The target was an ACT domain-containing protein from an unclassified Streptomyces.

Target sequence: MTLTRSDALPEVVTACHTLTVTVQDGGHALTRISATLNNLSVRALSYRASDGGGLAVCEIVVPVADSPRAQAKLLRCVDIVGLTARPARGLPVEPS

Starting nanobody, numbered sequentially along the chain: EVQLVESGGGLVQAGGSLRLSCVASGIILELEKMAWYRQPPGNERDWVATIFGDRTYYADSVKGRFTVSRDNAKNTLYLQMNSLEPEDTATYYCWDMRKNIWGQGTLVTVSS

Structure prediction before any mutation:
């Protein structure tokens, strides 16, 4: 691979965490989670509700720099009963 | 100073039972959202169970086999683990979720 147009190195992909939150299904948890994350750089969010009153799962992808603040804010949310942070997988890491 | 100290881990055969304890000082467990997490060898920490007030919540992988409880007089959190499987092998931690305080962990090894 030759960089004939510029001397730029391949673009650095921002490292991210996936925050997996386990949520008691109270009917308004997604709204509160979204509001909690309002001022953060959320790269992806998925929410899978339970099949009839069990626990829901929300996956939230944020840059590593934002992860501690995001975790602290989420942990104060009454709806959340579990939280795990992991390095994000499958986000755009474009091999040069 | 807040401290959480886990104990009760050890080696147990598949199908066996074990009870973990988490003794707290510097906080009143009855007032806290407390959780058990586990870290299998070579993997990330996973949520196991949460207790807050009178409510308990469990990960699907442990529901029906594990029970979290609290003894308010002893300020101690318990995790009763029954029908243990080799996949339950992990270091188990207690965590004060809102204060972000972890214990040191206790190792559980389940042999087949």
């Amino acid at each position: 691979m030759t960089l004939t147009r510029s001397d730029a190195l391949p673009e650095v992909v921002t490292a991210c965490h996936t925050l997996t939150v386990t949520v008691q299904d109270g009917g308004h948890a997604l709204t509160r989670i979204s509001a909690t994350l309002n001022n953060l750089s959320v790269r992806a969010l998925s929410y899978r509700a339970s099949d009839g009153g069990g626990l829901a799962v929300c996956e939230i992808v944020v840059p590593v720099a934002d992860s501690p603040r995001a975790q602290a804010k989420l942990l104060r949310c009454v709806d959340i009963v579990g939280l795990t942070a992991r390095p994000a997988r499958g986000l755009p890491v474009e091999p040069s | 100073e807040v401290q959480l100290v886990e104990s009760g881990g050890g080696l147990v055969q598949a199908g066996g039972s074990l009870r973990l304890s988490c003794v707290a000082s510097g906080i009143i467990l009855e007032l806290e959202k407390m959780a058990w997490y586990r870290q299998p060898p070579g993997n990330e920490r996973d949520w196991v169970a949460t207790i807050f007030g009178d409510r308990t919540y469990y990960a699907d992988s442990v529901k029906g086999r594990f029970t979290v409880s609290r003894d308010n007089a002893k300020n101690t959190l318990y995790l009763q683990m029954n029908s243990l499987e080799p996949e339950d092998t992990a270091t188990y931690y207690c965590w004060d979720m809102r204060k972000n305080i972890w214990g040191q962990g206790t190792l559980v090894t389940v042999s087949s």

All structures and binding effects described here were inferred by computation rather than observed.

The first design changed the binder's lysine 33 to arginine and threonine 50 to alanine, and predicted binding was greatly impaired. Lys33 in CDR1 had hydrogen-bonded to the backbone of target Ile80, while Thr50 in CDR2 had rested against target Val81 and hydrogen-bonded to its backbone. Alanine has no hydroxyl for that bond, and arginine presents its charge on a broader group. The variant had no reliable placement on the target, and the swaps' effects could not be separated.

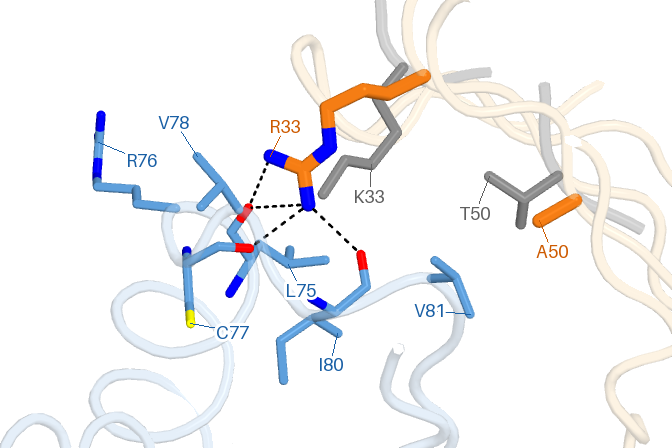
Lysine 33 to arginine and threonine 50 to alanine near target Ile80 and Val81, with old side chains gray, new ones orange and target residues blue. Here and below, any dashes link polar atoms that lie close in one sampled model; some don't hold up in repeat predictions, and the text doesn't count them.

Swapping lysine 33 to tryptophan and methionine 97 to isoleucine probably gave far looser binding than the starting design, according to the prediction. Met97 in CDR3 had lain against target Leu75 and Val81. Isoleucine is also hydrophobic but shorter and stiffer, while tryptophan replaces lysine's flexible amine with a bulky ring. Either could have spoiled the fit, and no dependable complex emerged.

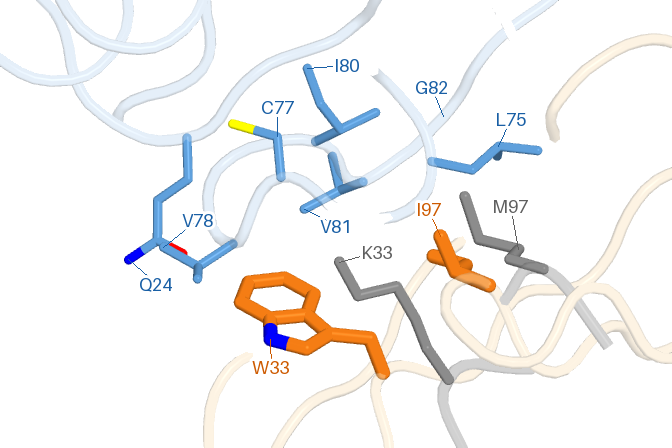
Lysine 33 to tryptophan and methionine 97 to isoleucine near target Leu75, Ile80 and Val81.

On the next prediction, threonine 50 to alanine with tyrosine 57 to proline would make binding much weaker. Tyr57 in CDR2 had hydrogen-bonded to target Gln24 and covered target Leu55 and Val81. Both swaps removed a hydroxyl, and proline may also have distorted the binder's backbone. The binder's position became uncertain, as it had with Ala50 before.

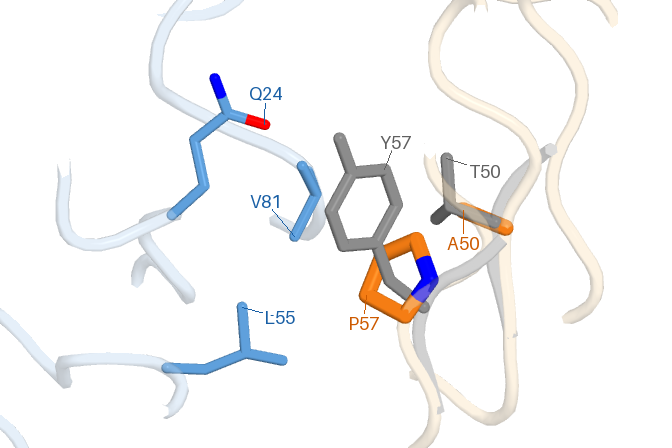
Threonine 50 to alanine and tyrosine 57 to proline, overlaid on the earlier pose, near target Gln24, Leu55 and Val81.

In the design with tyrosine 57 to valine and methionine 97 to valine, the computed interaction was greatly weakened. Both original side chains had reached target Val81, and short, branched valine may have fallen short of it or suited the binder's local shape poorly. Without a trustworthy complex, this remained conjecture.

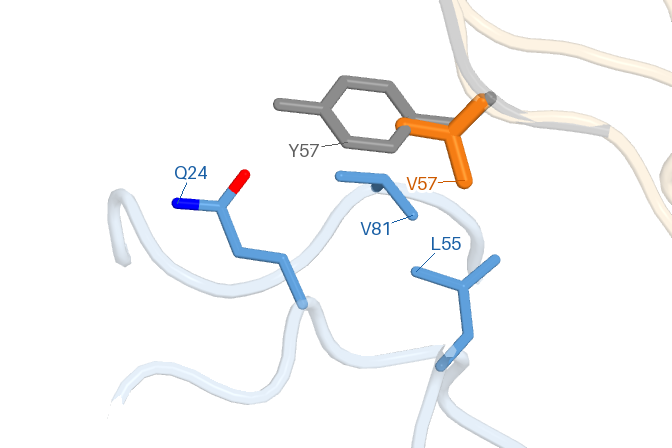
Tyrosine 57 to valine, overlaid on the earlier pose, near target Gln24, Leu55 and Val81.

Tyrosine 58 to phenylalanine and tryptophan 95 to phenylalanine were modeled next and appeared to enhance binding. Phe95 in CDR3 met Leu75 on the target's helix as Trp95 had, an aromatic face against a hydrophobic side chain. Tyr58 in CDR2 had only grazed target Leu55, and Phe58 made no lasting contact. The contacts did not explain the gain. Both swaps were carried forward.

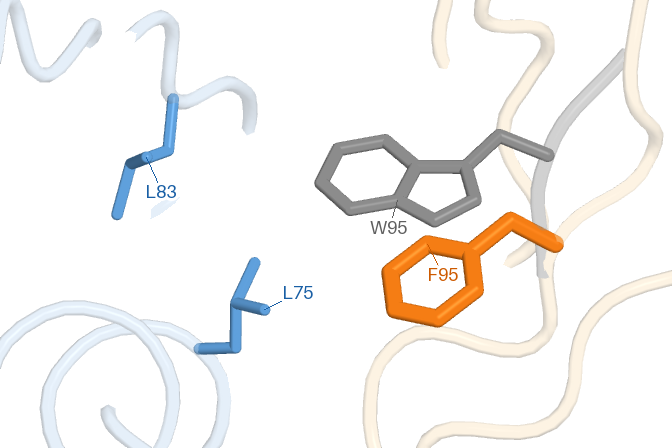
Tryptophan 95 to phenylalanine near target Leu75 and Leu83.

Threonine 50 to valine with phenylalanine 95 to tyrosine was a large predicted regression from the best design so far. Valine has nearly threonine's shape but cannot hydrogen-bond to the backbone of target Val81, and tyrosine adds a hydroxyl to the ring that had faced target Leu75. Removing a paired polar group or burying an unpaired one could each be costly, and the binder found no convincing position.

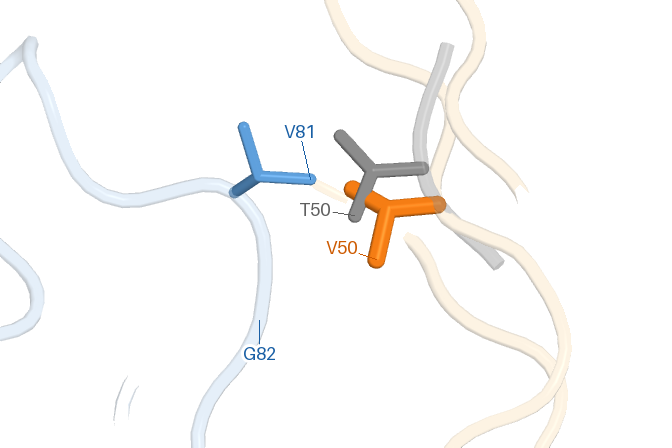
Threonine 50 to valine near target Val81 and Gly82.

The binder was then changed by lysine 33 to tyrosine and threonine 50 to isoleucine, and a severe impairment of binding was predicted. Larger, less polar side chains replaced those that had bonded to the backbone of target Ile80 and Val81. No reliable complex formed in the model, consistent with this stretch needing well-placed hydrogen-bond partners more than added bulk.

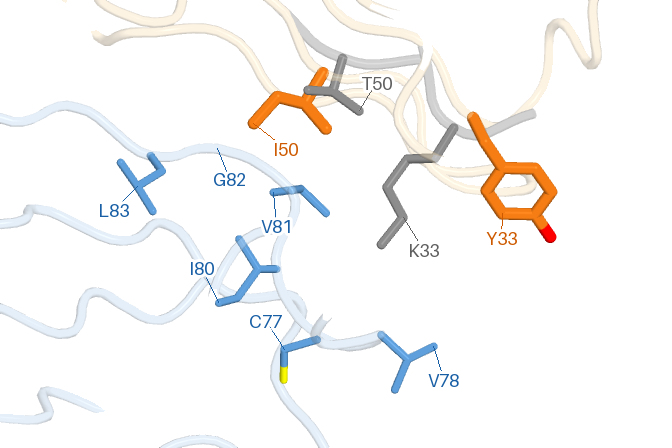
Lysine 33 to tyrosine and threonine 50 to isoleucine, overlaid on the earlier pose, near target Ile80 and Val81.

Tyrosine 57 to phenylalanine with asparagine 100 to leucine was probably indistinguishable in computed binding from the best design so far. Phe57 still covered target Leu55 and Val81 but lost the hydrogen bond to target Gln24. In CDR3, Leu100 settled against target Ala72 and Leu75, where Asn100 had only brushed Leu75. Either both changes mattered little or they cancelled, and neither was kept.

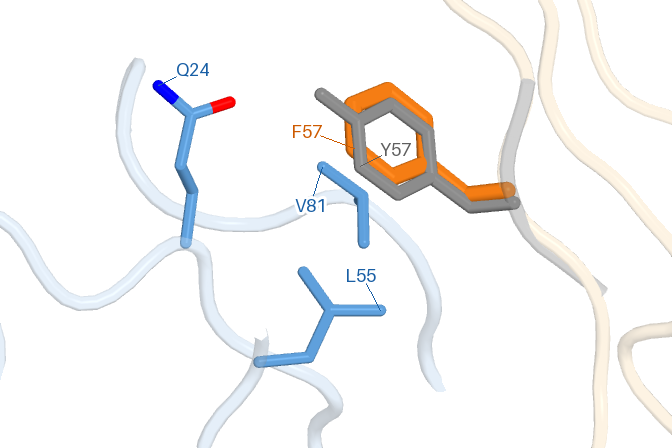
Tyrosine 57 to phenylalanine near target Gln24, Leu55 and Val81.

By prediction, phenylalanine 58 to tyrosine and methionine 97 to histidine would make binding stronger. His97 traded methionine's hydrophobic contacts with target Leu75 and Val81 for a hydrogen bond to the Leu75 backbone. The binder's framework residues Glu44, Asp46 and Trp47 also gained contacts with target Ala85, Thr84 and Leu83, respectively. The restored Tyr58 had no steady partner, so histidine seemed the likelier cause, though it was not tested alone. This became the best design so far.

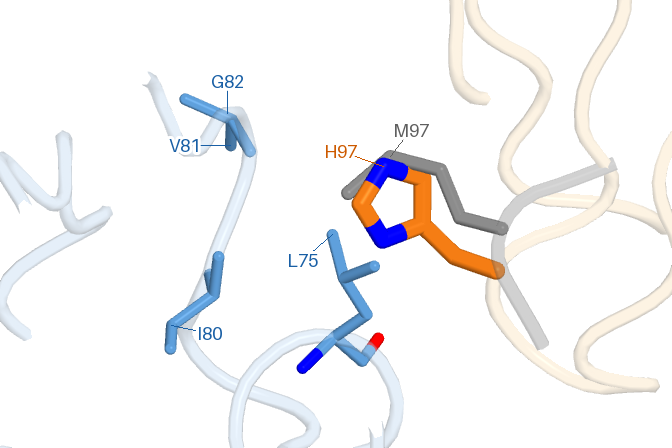
Methionine 97 to histidine near target Leu75, Ile80 and Val81.

With threonine 50 to isoleucine and tyrosine 57 to lysine, the modeled interaction was greatly weakened. Isoleucine could not supply threonine's bond to the backbone of target Val81, and lysine put a charge where a ring had covered target Leu55 and Val81. The binder's placement was again unreliable, making Ile50, common to both this and an earlier such design, a suspect.

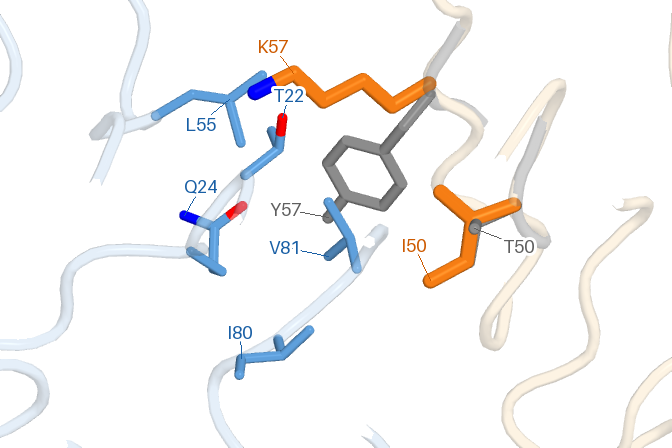
Threonine 50 to isoleucine and tyrosine 57 to lysine, overlaid on the earlier pose, near target Gln24, Leu55 and Val81.

The next model carried arginine 55 to serine and phenylalanine 95 to histidine, which appeared to impair binding. The binder's Arg55 in CDR2 had only skimmed target Gln24, and serine made no stable contact. His95 still touched target Leu75, but a polar ring was plausibly a poorer match for leucine. The binder's His97 also lost its bond to the Leu75 backbone and instead leaned against target Leu75 and Val81.

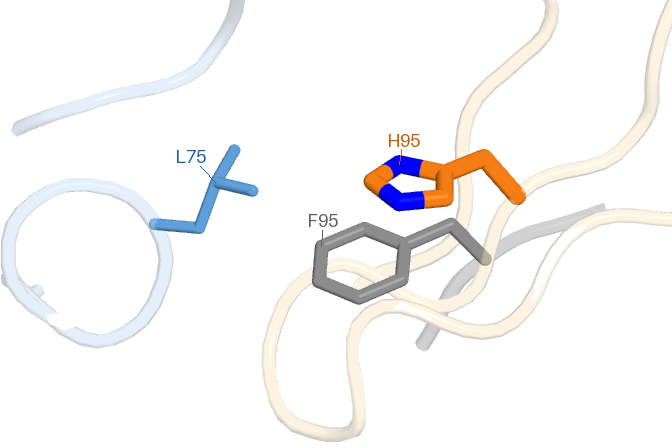
Phenylalanine 95 to histidine near target Leu75.

Tyrosine 57 to arginine with asparagine 100 to glycine brought essentially no predicted change from the best design so far. Arg57 reproduced tyrosine's contacts, hydrogen-bonding to target Gln24 while lying across target Leu55 and Val81, so a positive charge could evidently be accommodated there. Gly100, like Asn100, made only glancing contact with target Arg76. Neither swap was retained.

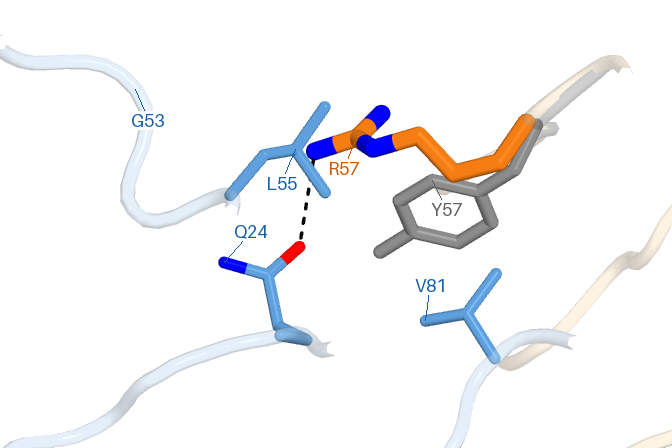
Tyrosine 57 to arginine near target Gln24, Leu55 and Val81.

Changing threonine 50 to leucine and phenylalanine 95 to leucine impaired computed binding. Leu50 still touched target Val81 but lost the backbone hydrogen bond, and Leu95 stayed against target Leu75. The binder's Asp46 and Trp47 lost contact with target Thr84 and Leu83, while its Lys33 gained a bond to the backbone of target Cys77 and its His97 settled against target Leu75. The new contacts apparently did not make up for the looser hold on the strand.

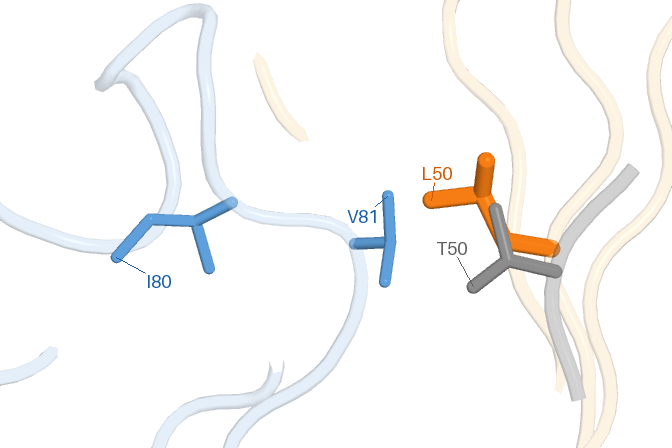
Threonine 50 to leucine near target Ile80 and Val81.

Arginine 55 to lysine with phenylalanine 95 to tryptophan probably bound more tightly than the best design so far, the prediction indicated. The binder's Lys55 had no consistent partner, and its restored Trp95 met target Leu75. Its His97 now hydrogen-bonded to the backbone of target Cys77 and nestled against target Ile80, although its Trp47 lost contact with target Thr22. Since an earlier gain had included the reverse swap at 95, the better ring may have depended on its neighbors, with tryptophan suiting His97. Both swaps were carried forward.

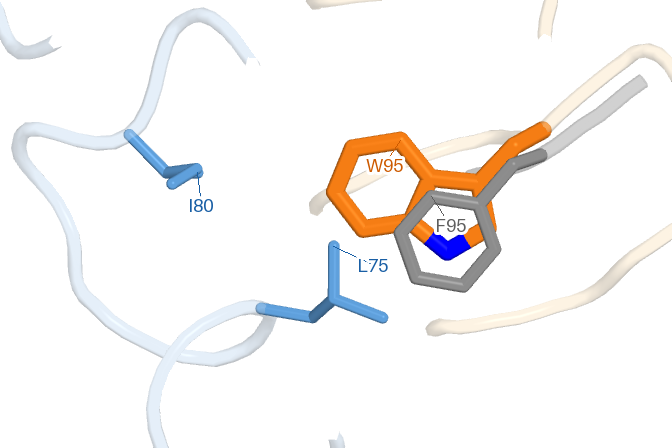
Phenylalanine 95 to tryptophan near target Leu75 and Ile80.

On prediction, phenylalanine 52 to glutamine and tyrosine 57 to alanine would make binding about the same. In CDR2, Gln52 lost phenylalanine's marginal contact with target Gln24, and Ala57 scarcely reached target Leu55 and Val81, while the binder's Trp47 regained target Thr22. Tyr57 had already lost its bond to Gln24 in the best design so far, and its ring now seemed dispensable too. The swaps were not kept.

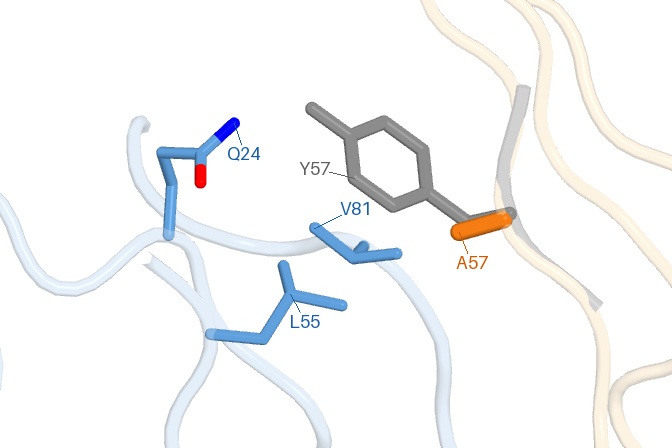
Tyrosine 57 to alanine near target Gln24, Leu55 and Val81.

In the design with tyrosine 57 to lysine and histidine 97 to leucine, the predicted interaction was greatly weakened, with no credible placement on the target. Leucine could not replace histidine's bond to the backbone of target Cys77. Because position 57 had tolerated arginine and alanine, suspicion fell more on Leu97, although Lys57 had appeared only in poorly ranked designs and could not be cleared.

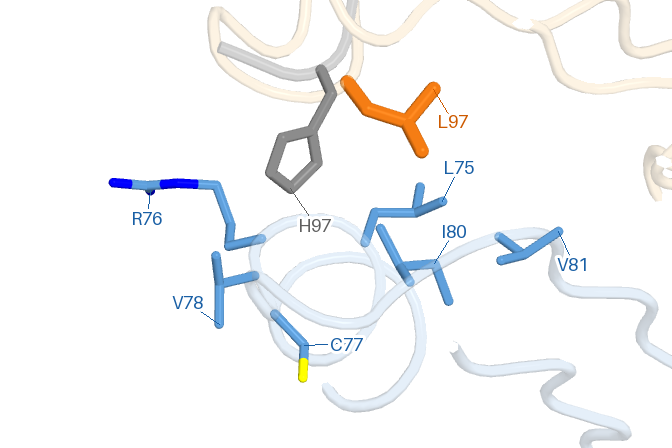
Tyrosine 57 to lysine and histidine 97 to leucine, overlaid on the earlier pose, with position 97 shown near target Leu75, Cys77 and Ile80.

Phenylalanine 52 to leucine and asparagine 100 to glycine, modeled together, appeared to leave binding unaffected. Leu52 grazed target Gln24 as phenylalanine had, and Gly100 gave up most of asparagine's contact with target Arg76. The binder's Trp95 and His97 reached Arg76 instead and its Tyr37 met target Leu75, while His97 left target Ile80. The contacts seemed merely redistributed, and neither swap was adopted.

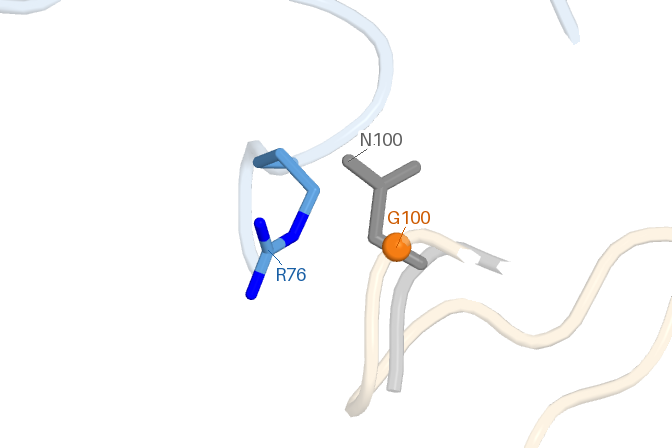
Asparagine 100 to glycine near target Arg76.

Threonine 50 to serine with asparagine 100 to leucine was a predicted regression from the best design so far. Ser50 kept the bond to the backbone of target Val81 but, lacking a methyl group, no longer fitted against that residue. Leu100 touched target Arg76 as asparagine had. The binder's Phe52 and Trp47 gained target Val81 and Thr22, but its Lys33 lost the backbone bonds to target Val78 and Ile80, and its His97 left Ile80. Leu100 had been tolerated earlier, which suggested that a hydroxyl alone was insufficient at position 50.

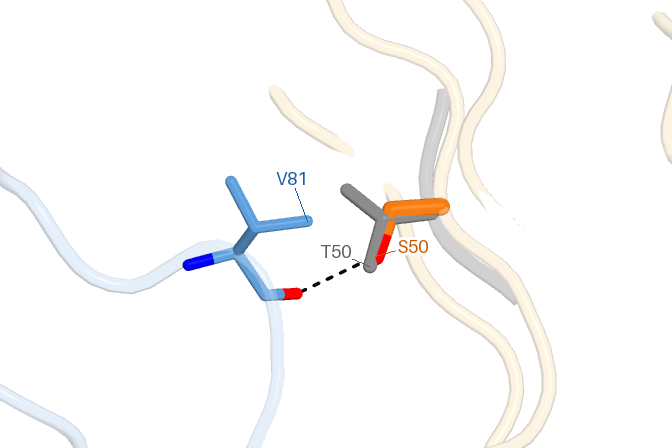
Threonine 50 to serine near target Val81.

The best design overall came from the arginine 55 to lysine and phenylalanine 95 to tryptophan step. With positions 58 and 95 restored, it differed from the start only by arginine 55 to lysine and methionine 97 to histidine. It was predicted to bind far better, through a confidently modeled interface.

Final sequence: EVQLVESGGGLVQAGGSLRLSCVASGIILELEKMAWYRQPPGNERDWVATIFGDKTYYADSVKGRFTVSRDNAKNTLYLQMNSLEPEDTATYYCWDHRKNIWGQGTLVTVSS

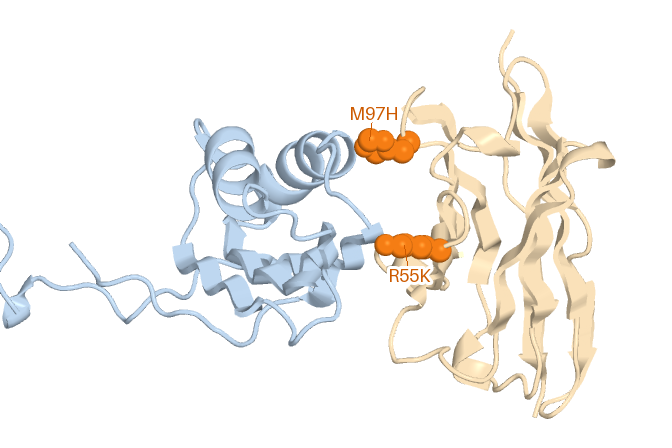
The whole final complex, with the target pale blue, the binder pale orange and side chains that differ from the start as orange spheres.

The predictions favored a binder that satisfied the exposed backbone of the target's loop and strand from Cys77 to Thr84. Binder Lys33 bonded to target Val78 and Ile80, binder His97 to target Cys77, and binder Thr50 to target Val81, where both hydroxyl and methyl seemed useful. The framework, never varied, held the strand: binder Trp47 lay along target Val81 to Leu83 and hydrogen-bonded there, binder Tyr37 bonded to the Leu83 backbone, and binder Asp46 formed a salt bridge with target Arg86. Target Leu75 was best matched by a hydrophobic aromatic at binder position 95, with tryptophan in the best design.

Binder positions 52 and 100 appeared permissive, and 57 accepted phenylalanine, arginine and alanine. The predictions argued against replacing Lys33 or Thr50, against branched aliphatic residues at 97, and against tyrosine, histidine or leucine at 95, and they left proline, valine and lysine at 57 in doubt. Every swap was made in a pair, so each of these preferences remained an inference.